# Substitutions in an antibody Fv against a bacterial TIR domain-containing protein

Target, a TIR domain-containing protein from Pseudomonadota (possibly one domain of it): MTVSGASRNSWKVLPLPARREPLNLFLSFSDVDADKLRQGLIPASMDDRWFIFFEDGWLYFHRSWTGACIYAVRLDGSPMGVRVIDSWASRDVDHYNSPGADHDRETVTRLIQSLLRR

Starting Fv: VH: EVQLVESGGGLVKPGGSLRLSCAASGFSFKKYAMHWVRQTPEKRLEWVATISAEGDTTYFPDSVKGRFTISRDNAKNSLYLQMNSLRAEDTAVYYCARDLEPGDGPTGSVMDVWGQGTTVTVSS VL: DIVMTQTPLSLSVTPGQPASISCKSSQRLVDKDGEIQLNWYLQKPGQSPQLLIYYAKYRASGVPDRFSGSGSGTDFTLKISRVEAEDVGVYYCMQSVQLPHTFGGGTKVEIK

Folding the sequences together gives this model.
Amino acid sequence: MTVSGASRNSWKVLPLPARREPLNLFLSFSDVDADKLRQGLIPASMDDRWFIFFEDGWLYFHRSWTGACIYAVRLDGSPMGVRVIDSWASRDVDHYNSPGADHDRETVTRLIQSLLRR
Amino acid sequence: EVQLVESGGGLVKPGGSLRLSCAASGFSFKKYAMHWVRQTPEKRLEWVATISAEGDTTYFPDSVKGRFTISRDNAKNSLYLQMNSLRAEDTAVYYCARDLEPGDGPTGSVMDVWGQGTTVTVSS
Amino acid sequence: DIVMTQTPLSLSVTPGQPASISCKSSQRLVDKDGEIQLNWYLQKPGQSPQLLIYYAKYRASGVPDRFSGSGSGTDFTLKISRVEAEDVGVYYCMQSVQLPHTFGGGTKVEIK
């Protein structure tokens, strides 16, 4: 069976950061949209900045260049749809210099919307 | 204290060569893309080169491509600019700069730390 | 290449008064991830450039809150709410949305 989505082995990955800040994202999705999210994103080249994959309930957002995980979003499914139940941004300054939590939420939301339009 | 210190500037004749160095301290140099930016006598700023954190990818504007080479030695926390076939229009103060984001690619550059600069004069 | 045009070329300001600097680009500065790749640098007399604002609106570490950036598309503004003596220098905008990265010609701010 051919795997159509991104997995941990699809691109460079570093260990998850020890320092994190909760994002408190409140997002919900249809089952169809959640399936699009779980497919993730494999960079076409190093000019594409994001590698995104789904594993064990979490959607992980890695910088493609370094392999560092910058954001993570946990999805929870029910008969009524899928919602975000946990989220965080890295605070590991060796790999990410955040402009602040508002920018982090904005960026994660933009990346999610981009995945849904594919 | 995060610091960048350039050296190697001087007077050189057209067609000559110079090698600039940039010594980095106070941060994990190997994790950051690095840049060279020059400032002309007219005070215009011009981007000159970028090198990835690992040193395997480099970028140049057409004005210096083929004449300039950027390199780094992560064990020595040092950045270099080899300038060949120098022209009068290469006369400038040359700054090295650190990218704000560790390991960023060719676009999205934000230069948060700059050195003091080293002066290159290309004149007969 | 993206042309960056700054106005005015120079600005004389009474201390404590506001200042506003315009930067216009020949192309939009939004990258494929939706981030505005417009940065502002200040070069004080006798010093190297220093980062003030990145992504059009975020202040770099240590930059006082009297500095603010705004704009979208091709039109960007740097504002200083109350100019102080240490704000004297040349202000440059820079785009990093595509290669080659390009700078504006600079705006000199002086105290009168």

The site centres on two target loop stretches, Met46 to Arg49 and Val93 to Pro99. It also takes in Arg63 on a strand, Trp65 in a loop, and a helical face bearing His103, Glu106, Arg110 and Leu111. Initially, VH CDR-H3 meets target Arg63 and the loop around Asn97, while VL reaches target Asp48, Pro99 and the helix.

Binder residues carry a VH or VL label, and unlabelled residues belong to the target. Numbering is sequential along each chain. All structures and binding outcomes here are computed predictions, not measurements.

## 1. VL Gly34→Lys

When VL Gly34→Lys is introduced into the starting design, predicted binding declines. This CDR-L1 glycine only grazes target Arg110, and the lysine variant cannot be placed reliably. A positive charge beside arginine may be unfavorable, or the loop may need glycine's flexibility. The starting design remains the current lead.

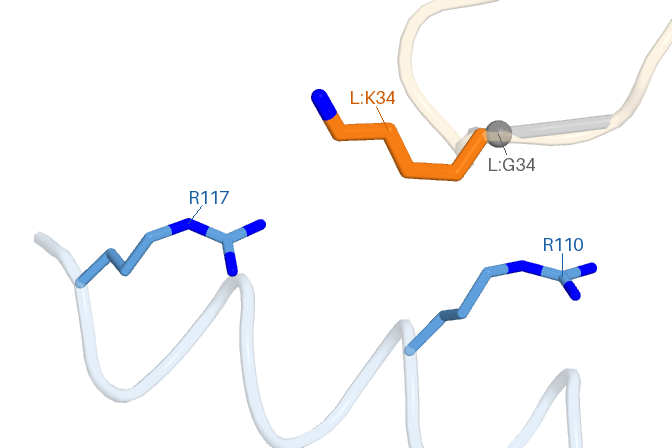
VL Gly34→Lys with target Arg110 and Arg117, showing the old residue in gray, the new one in orange and target residues in blue. Here and below, any dashes link polar atoms that lie close in one sampled model; the text counts only contacts that most of the models share.

## 2. VL Tyr54→Asn

The prediction for VL Tyr54→Asn is unchanged binding relative to the current lead. The framework tyrosine rests against target Pro99, which the smaller asparagine hardly reaches. Elsewhere, VH Tyr32 gains hydrogen bonds to Asn97 and the Val93 backbone, and VL Lys57 forms a salt bridge with Glu106. These may offset the lost packing. The substitution is not kept.

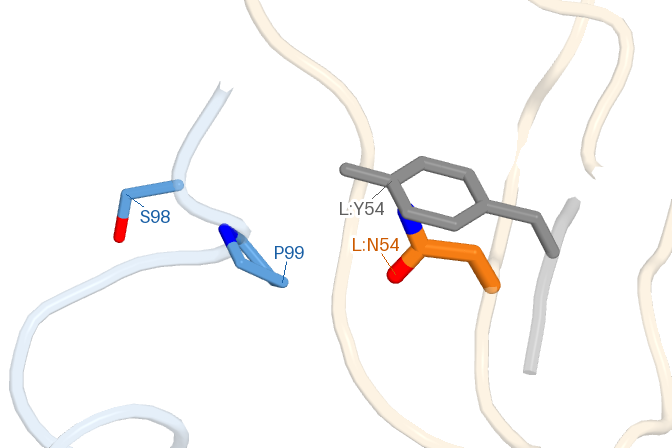
VL Tyr54→Asn with target Ser98 and Pro99.

## 3. VH Pro106→Asn

Modelled binding after VH Pro106→Asn is on par with that of the current lead. The CDR-H3 proline brushes target Asp47, whereas asparagine hydrogen-bonds to it. Such a bond may merely replace one with water, which could explain the lack of benefit. Proline stays.

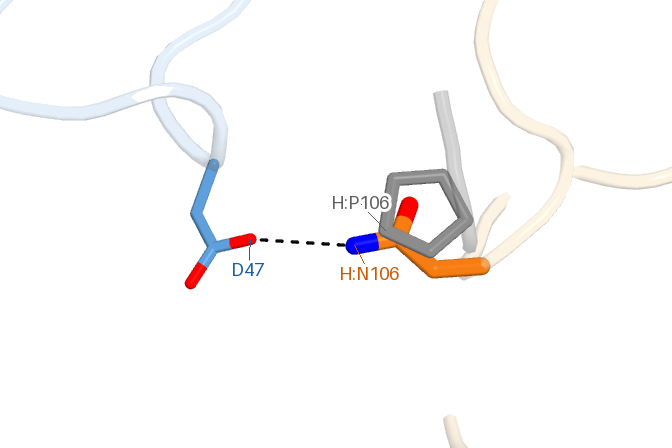
VH Pro106→Asn with target Asp47.

## 4. VL Asp33→Leu

For VL Asp33→Leu, binding is expected to fall sharply. This CDR-L1 aspartate hydrogen-bonds through its backbone to target Arg110, and the variant has no dependable bound arrangement. Leucine has the same backbone groups, so the damage may be indirect: aspartate could shape the loop or complement the nearby positive charge. The lead is unchanged.

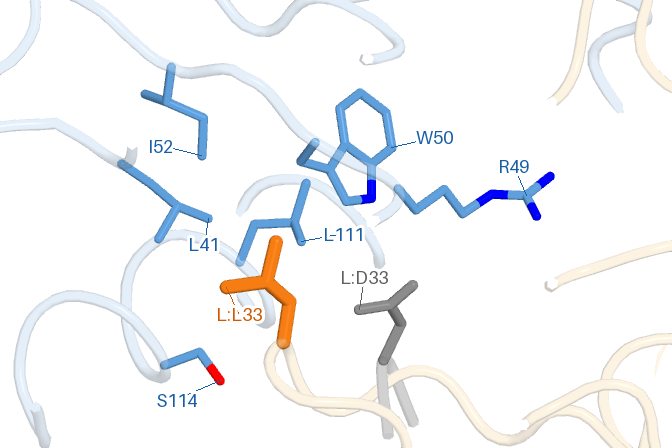
VL Asp33→Leu with target Leu41, Arg49, Trp50, Ile52, Leu111 and Ser114.

## 5. VH Glu101→Asp + VL Glu35→Asp

The bottom line on VH Glu101→Asp + VL Glu35→Asp is poorer predicted binding. In the lead, VH Glu101 in CDR-H3 hydrogen-bonds to the target's Asn97 backbone. VL Glu35 in CDR-L1 lies against His103, hydrogen-bonds to it and forms a salt bridge with Arg110.

Both substitutions keep the charge but shorten the side chain, suggesting that reach matters. However, the variant's placement is uncertain, and neither change can be blamed alone. Both are dropped.

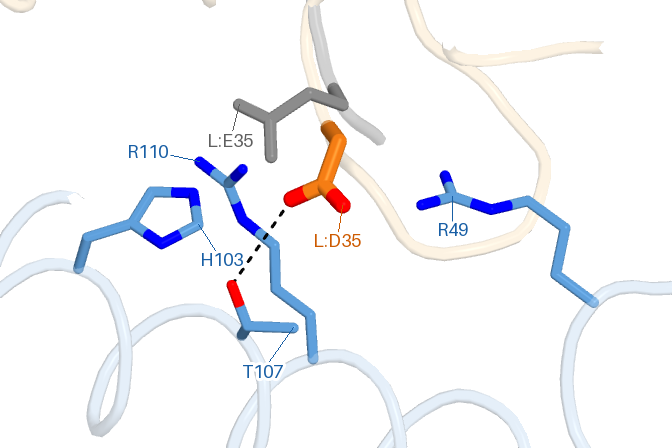
VL Glu35→Asp with target Arg49, His103, Thr107 and Arg110.

## 6. VH Gly105→Gln

VH Gly105→Gln raises predicted affinity. The CDR-H3 glycine scarcely meets target Trp65, while glutamine supplies a side chain that lies against it, plausibly covering available aromatic surface.

Other contacts shift and may contribute. VL Asp33 now packs against Leu111, the VL Gly34 backbone hydrogen-bonds to Arg110, and VL Lys57 pairs with Glu106, although VH Glu54 loses its salt bridge to Lys12. This variant becomes the current lead.

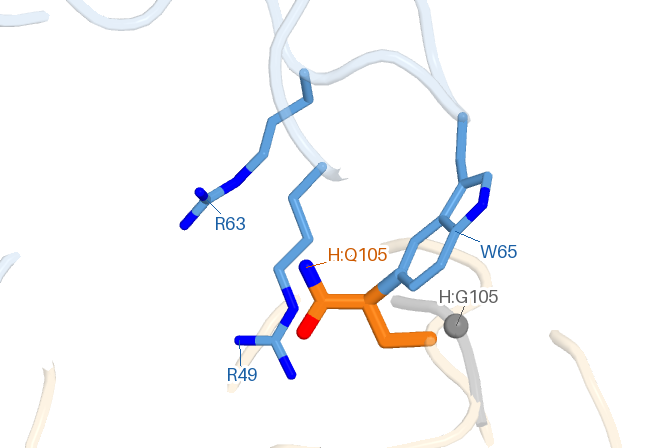
VH Gly105→Gln with target Arg49, Arg63 and Trp65.

## 7. VH Glu101→Gln

When VH Glu101→Gln enters the current lead, computed binding improves. In that lead, the glutamate forms a salt bridge with target Arg63. Glutamine instead settles against Tyr96 and Asn97 and hydrogen-bonds to the Asn97 backbone. A neutral amide keeps glutamate's length and can both donate and accept hydrogen bonds, which may suit this loop better.

The gain comes despite losing the recently acquired contacts of VL Asp33 with Leu111 and VL Gly34 with Arg110. The substitution is carried forward.

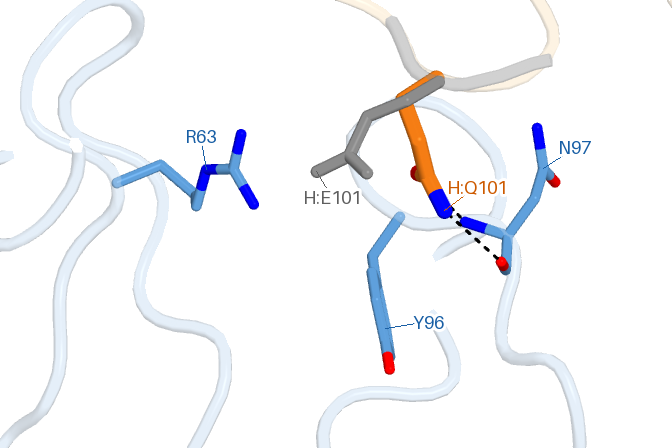
VH Glu101→Gln with target Arg63, Tyr96 and Asn97.

## 8. VH Ser28→Lys

The prediction for VH Ser28→Lys is improved binding relative to the current lead. The CDR-H1 serine has no persistent contact with the target. Lysine reaches Asp94, packing against it and forming a salt bridge. Its length and positive charge probably let an idle position engage this acidic loop residue. Lysine joins the lead.

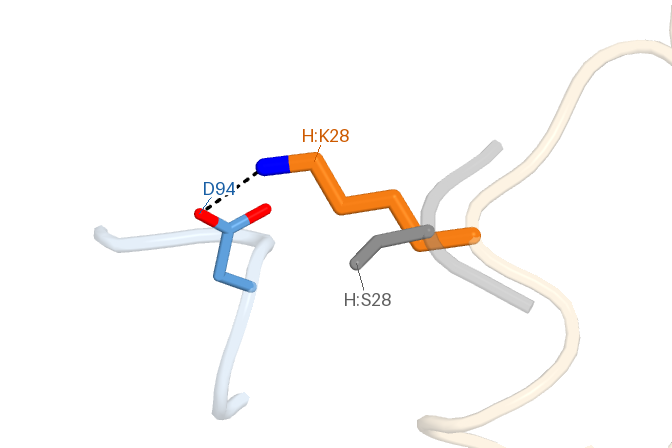
VH Ser28→Lys with target Asp94.

## 9. VL Lys32→His

Predicted binding after VL Lys32→His is worse than that of the current lead. The CDR-L1 lysine makes a salt bridge with target Asp48, while histidine only skims Asp47, Asp48 and Arg49. Shorter and mostly uncharged at neutral pH, histidine appears unable to replace that pairing. Lysine stays.

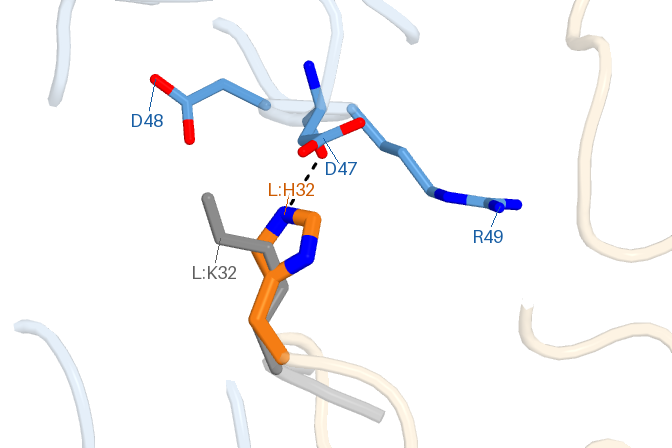
VL Lys32→His with target Asp47, Asp48 and Arg49.

## 10. VH Thr57→Tyr + VL Gln37→Trp

For VH Thr57→Tyr + VL Gln37→Trp, binding is expected to rise. In CDR-H2, threonine makes no lasting contact, but tyrosine lies against target Met46 and Trp65. In CDR-L1, tryptophan turns glutamine's glancing approach to Arg49 into packing. VL Lys32 also gains packing against Asp48.

Aromatic rings generally pair well with methionine, tryptophan and the flat charged group of arginine. Either substitution could therefore explain the gain, and their shares are unknown. Both enter the lead.

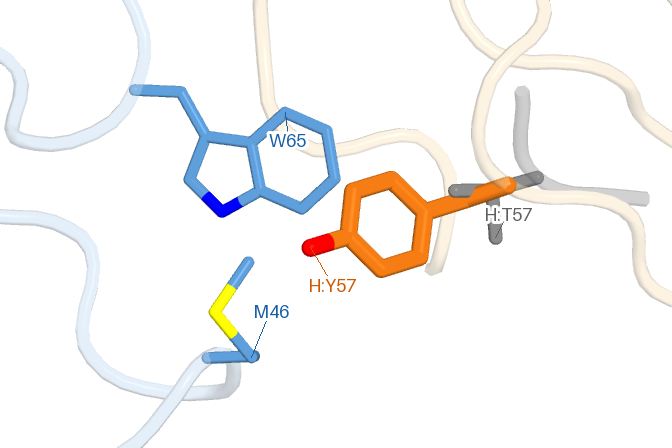
VH Thr57→Tyr with target Met46 and Trp65.

## 11. VH Leu100→His + VH Pro102→Thr

The net result of VH Leu100→His + VH Pro102→Thr is poorer predicted binding. In CDR-H3, leucine packs against target Asn97 and hydrogen-bonds to it through its own backbone. Histidine keeps the packing and bonds to the target's backbone instead. Proline rests on Asp94 and His95, whereas threonine finds no stable partner.

VH Gln101 also loses its hydrogen bond to Asn97, while VH Gln105 gains one to Arg49. Losing proline's packing and rigidity is a plausible cause, but histidine may contribute too. Neither is kept.

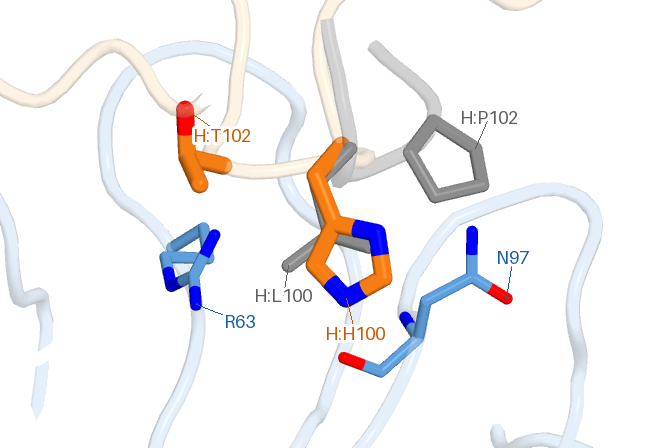
VH Leu100→His + VH Pro102→Thr with target Arg63 and Asn97, the old binder overlaid on the new pose.

## 12. VH Gly108→Arg + VL Tyr58→Trp

VH Gly108→Arg + VL Tyr58→Trp leaves predicted affinity about the same. The CDR-H3 glycine only brushes target Arg49, and arginine hydrogen-bonds to the Asp47 backbone. The CDR-L2 tyrosine lies against Pro99 and His103 and hydrogen-bonds to Glu106. Tryptophan covers Asp102, His103 and Glu106 without that bond.

VH Asp104 gains a salt bridge with Arg49, but packing is lost between VH Leu100 and Asn97 and between VL Lys32 and Asp48. Gains and losses may cancel. The current lead stands.

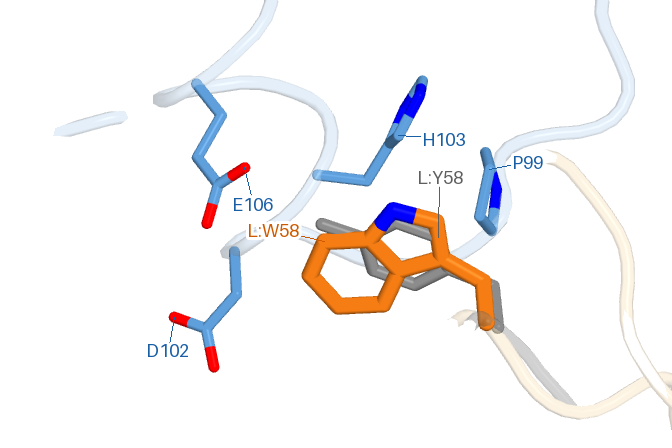
VL Tyr58→Trp with target Pro99, Asp102, His103 and Glu106.

## 13. VL Glu35→Trp

When VL Glu35→Trp is introduced, modelled binding declines steeply. Tryptophan packs against target His103 and Thr107 but gives up glutamate's hydrogen bond to His103 and salt bridge with Arg110. Nearby, VL Asp33 loses its backbone bond to Arg110, and VL Lys32 its packing against Asp48. Bulk seems a poor substitute for charge on this helix and may unsettle CDR-L1. Glutamate stays.

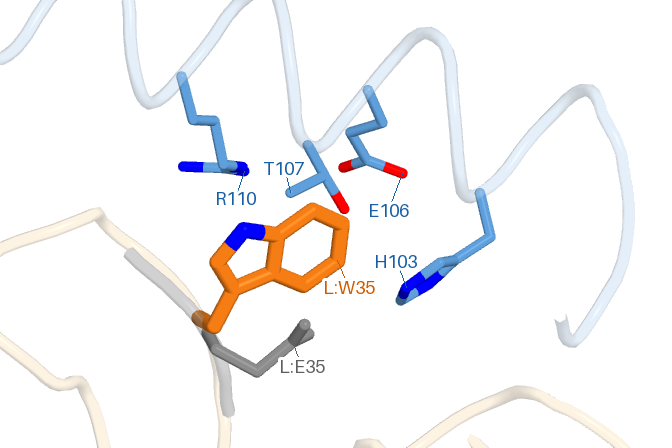
VL Glu35→Trp with target His103, Glu106, Thr107 and Arg110.

## 14. VH Gln101→Ser + VH Gln105→Tyr

The prediction for VH Gln101→Ser + VH Gln105→Tyr is weakened binding relative to the current lead. The short serine loses glutamine's hold on target Tyr96 and Asn97. At VH 105, tyrosine retains packing against Arg49 and Trp65, adds Arg63, and hydrogen-bonds to the backbone of Arg49 instead of Met46.

VH Asp104 trades its Arg63 salt bridge for packing against Trp65, and VL Lys32 loses packing against Asp48. Either serine's limited reach or rearrangement around tyrosine could be responsible. Both are dropped.

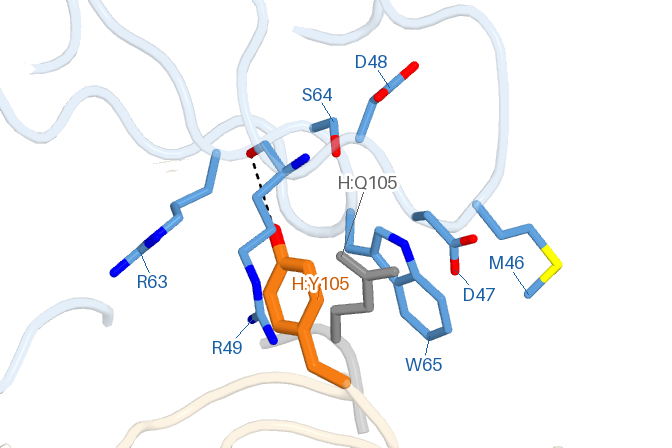
VH Gln105→Tyr with target Met46 to Arg49 and Arg63 to Trp65.

## The final design

Variant 10 is the best overall, carrying VH Ser28→Lys + VH Thr57→Tyr + VH Glu101→Gln + VH Gly105→Gln + VL Gln37→Trp. Its predicted binding is far better than that of the start, and its interface is modelled with confidence.

Final Fv: VH: EVQLVESGGGLVKPGGSLRLSCAASGFKFKKYAMHWVRQTPEKRLEWVATISAEGDYTYFPDSVKGRFTISRDNAKNSLYLQMNSLRAEDTAVYYCARDLQPGDQPTGSVMDVWGQGTTVTVSS VL: DIVMTQTPLSLSVTPGQPASISCKSSQRLVDKDGEIWLNWYLQKPGQSPQLLIYYAKYRASGVPDRFSGSGSGTDFTLKISRVEAEDVGVYYCMQSVQLPHTFGGGTKVEIK

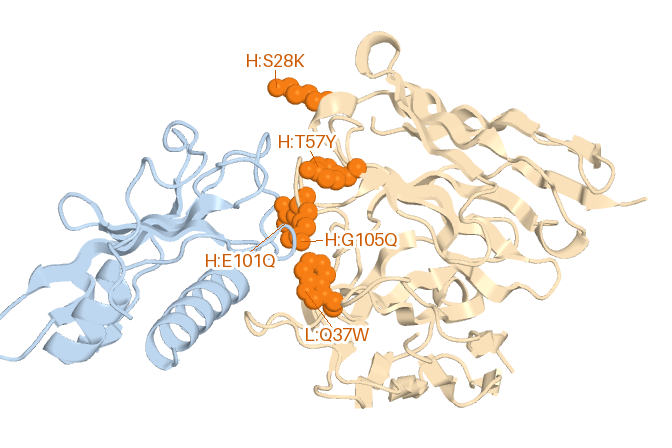
The final complex, with the target in pale blue, the binder in pale orange and side chains that differ from the start as orange spheres.

## What this target wants from a binder

The predictions favor a CDR-L1 with matched charges: VL Lys32 for target Asp48, and VL Glu35 for His103 and Arg110. Between them, VL Asp33 and VL Gly34 present their backbones to Arg110. In CDR-H1, VH Lys28 supplies a long positive side chain for Asp94.

In CDR-H3, they favor glutamine at VH 101 against Tyr96 and Asn97, and at VH 105 against Arg49 and Trp65. VH Leu100 and VH Pro102 pack along the loop from Asp94 to Asn97, while VH Asp104 pairs with Arg63. Aromatics at VH 57 and VL 37, tested only together, cover Met46, Trp65 and Arg49. The VL tyrosines around Pro99 appear more tolerant of change, at least at VL 54 and VL 58.

The predictions argue most strongly against replacing VL Asp33 or VL Glu35 with hydrophobic side chains. They also disfavor lysine at VL 34 and histidine at VL 32. Shortening VH 101 or removing VH Pro102 looks risky, though that evidence comes only from paired substitutions. An extra hydrogen bond to Asp47 brings no evident benefit. The predicted gains come with added packing that leaves the CDR-L1 charge pairs intact.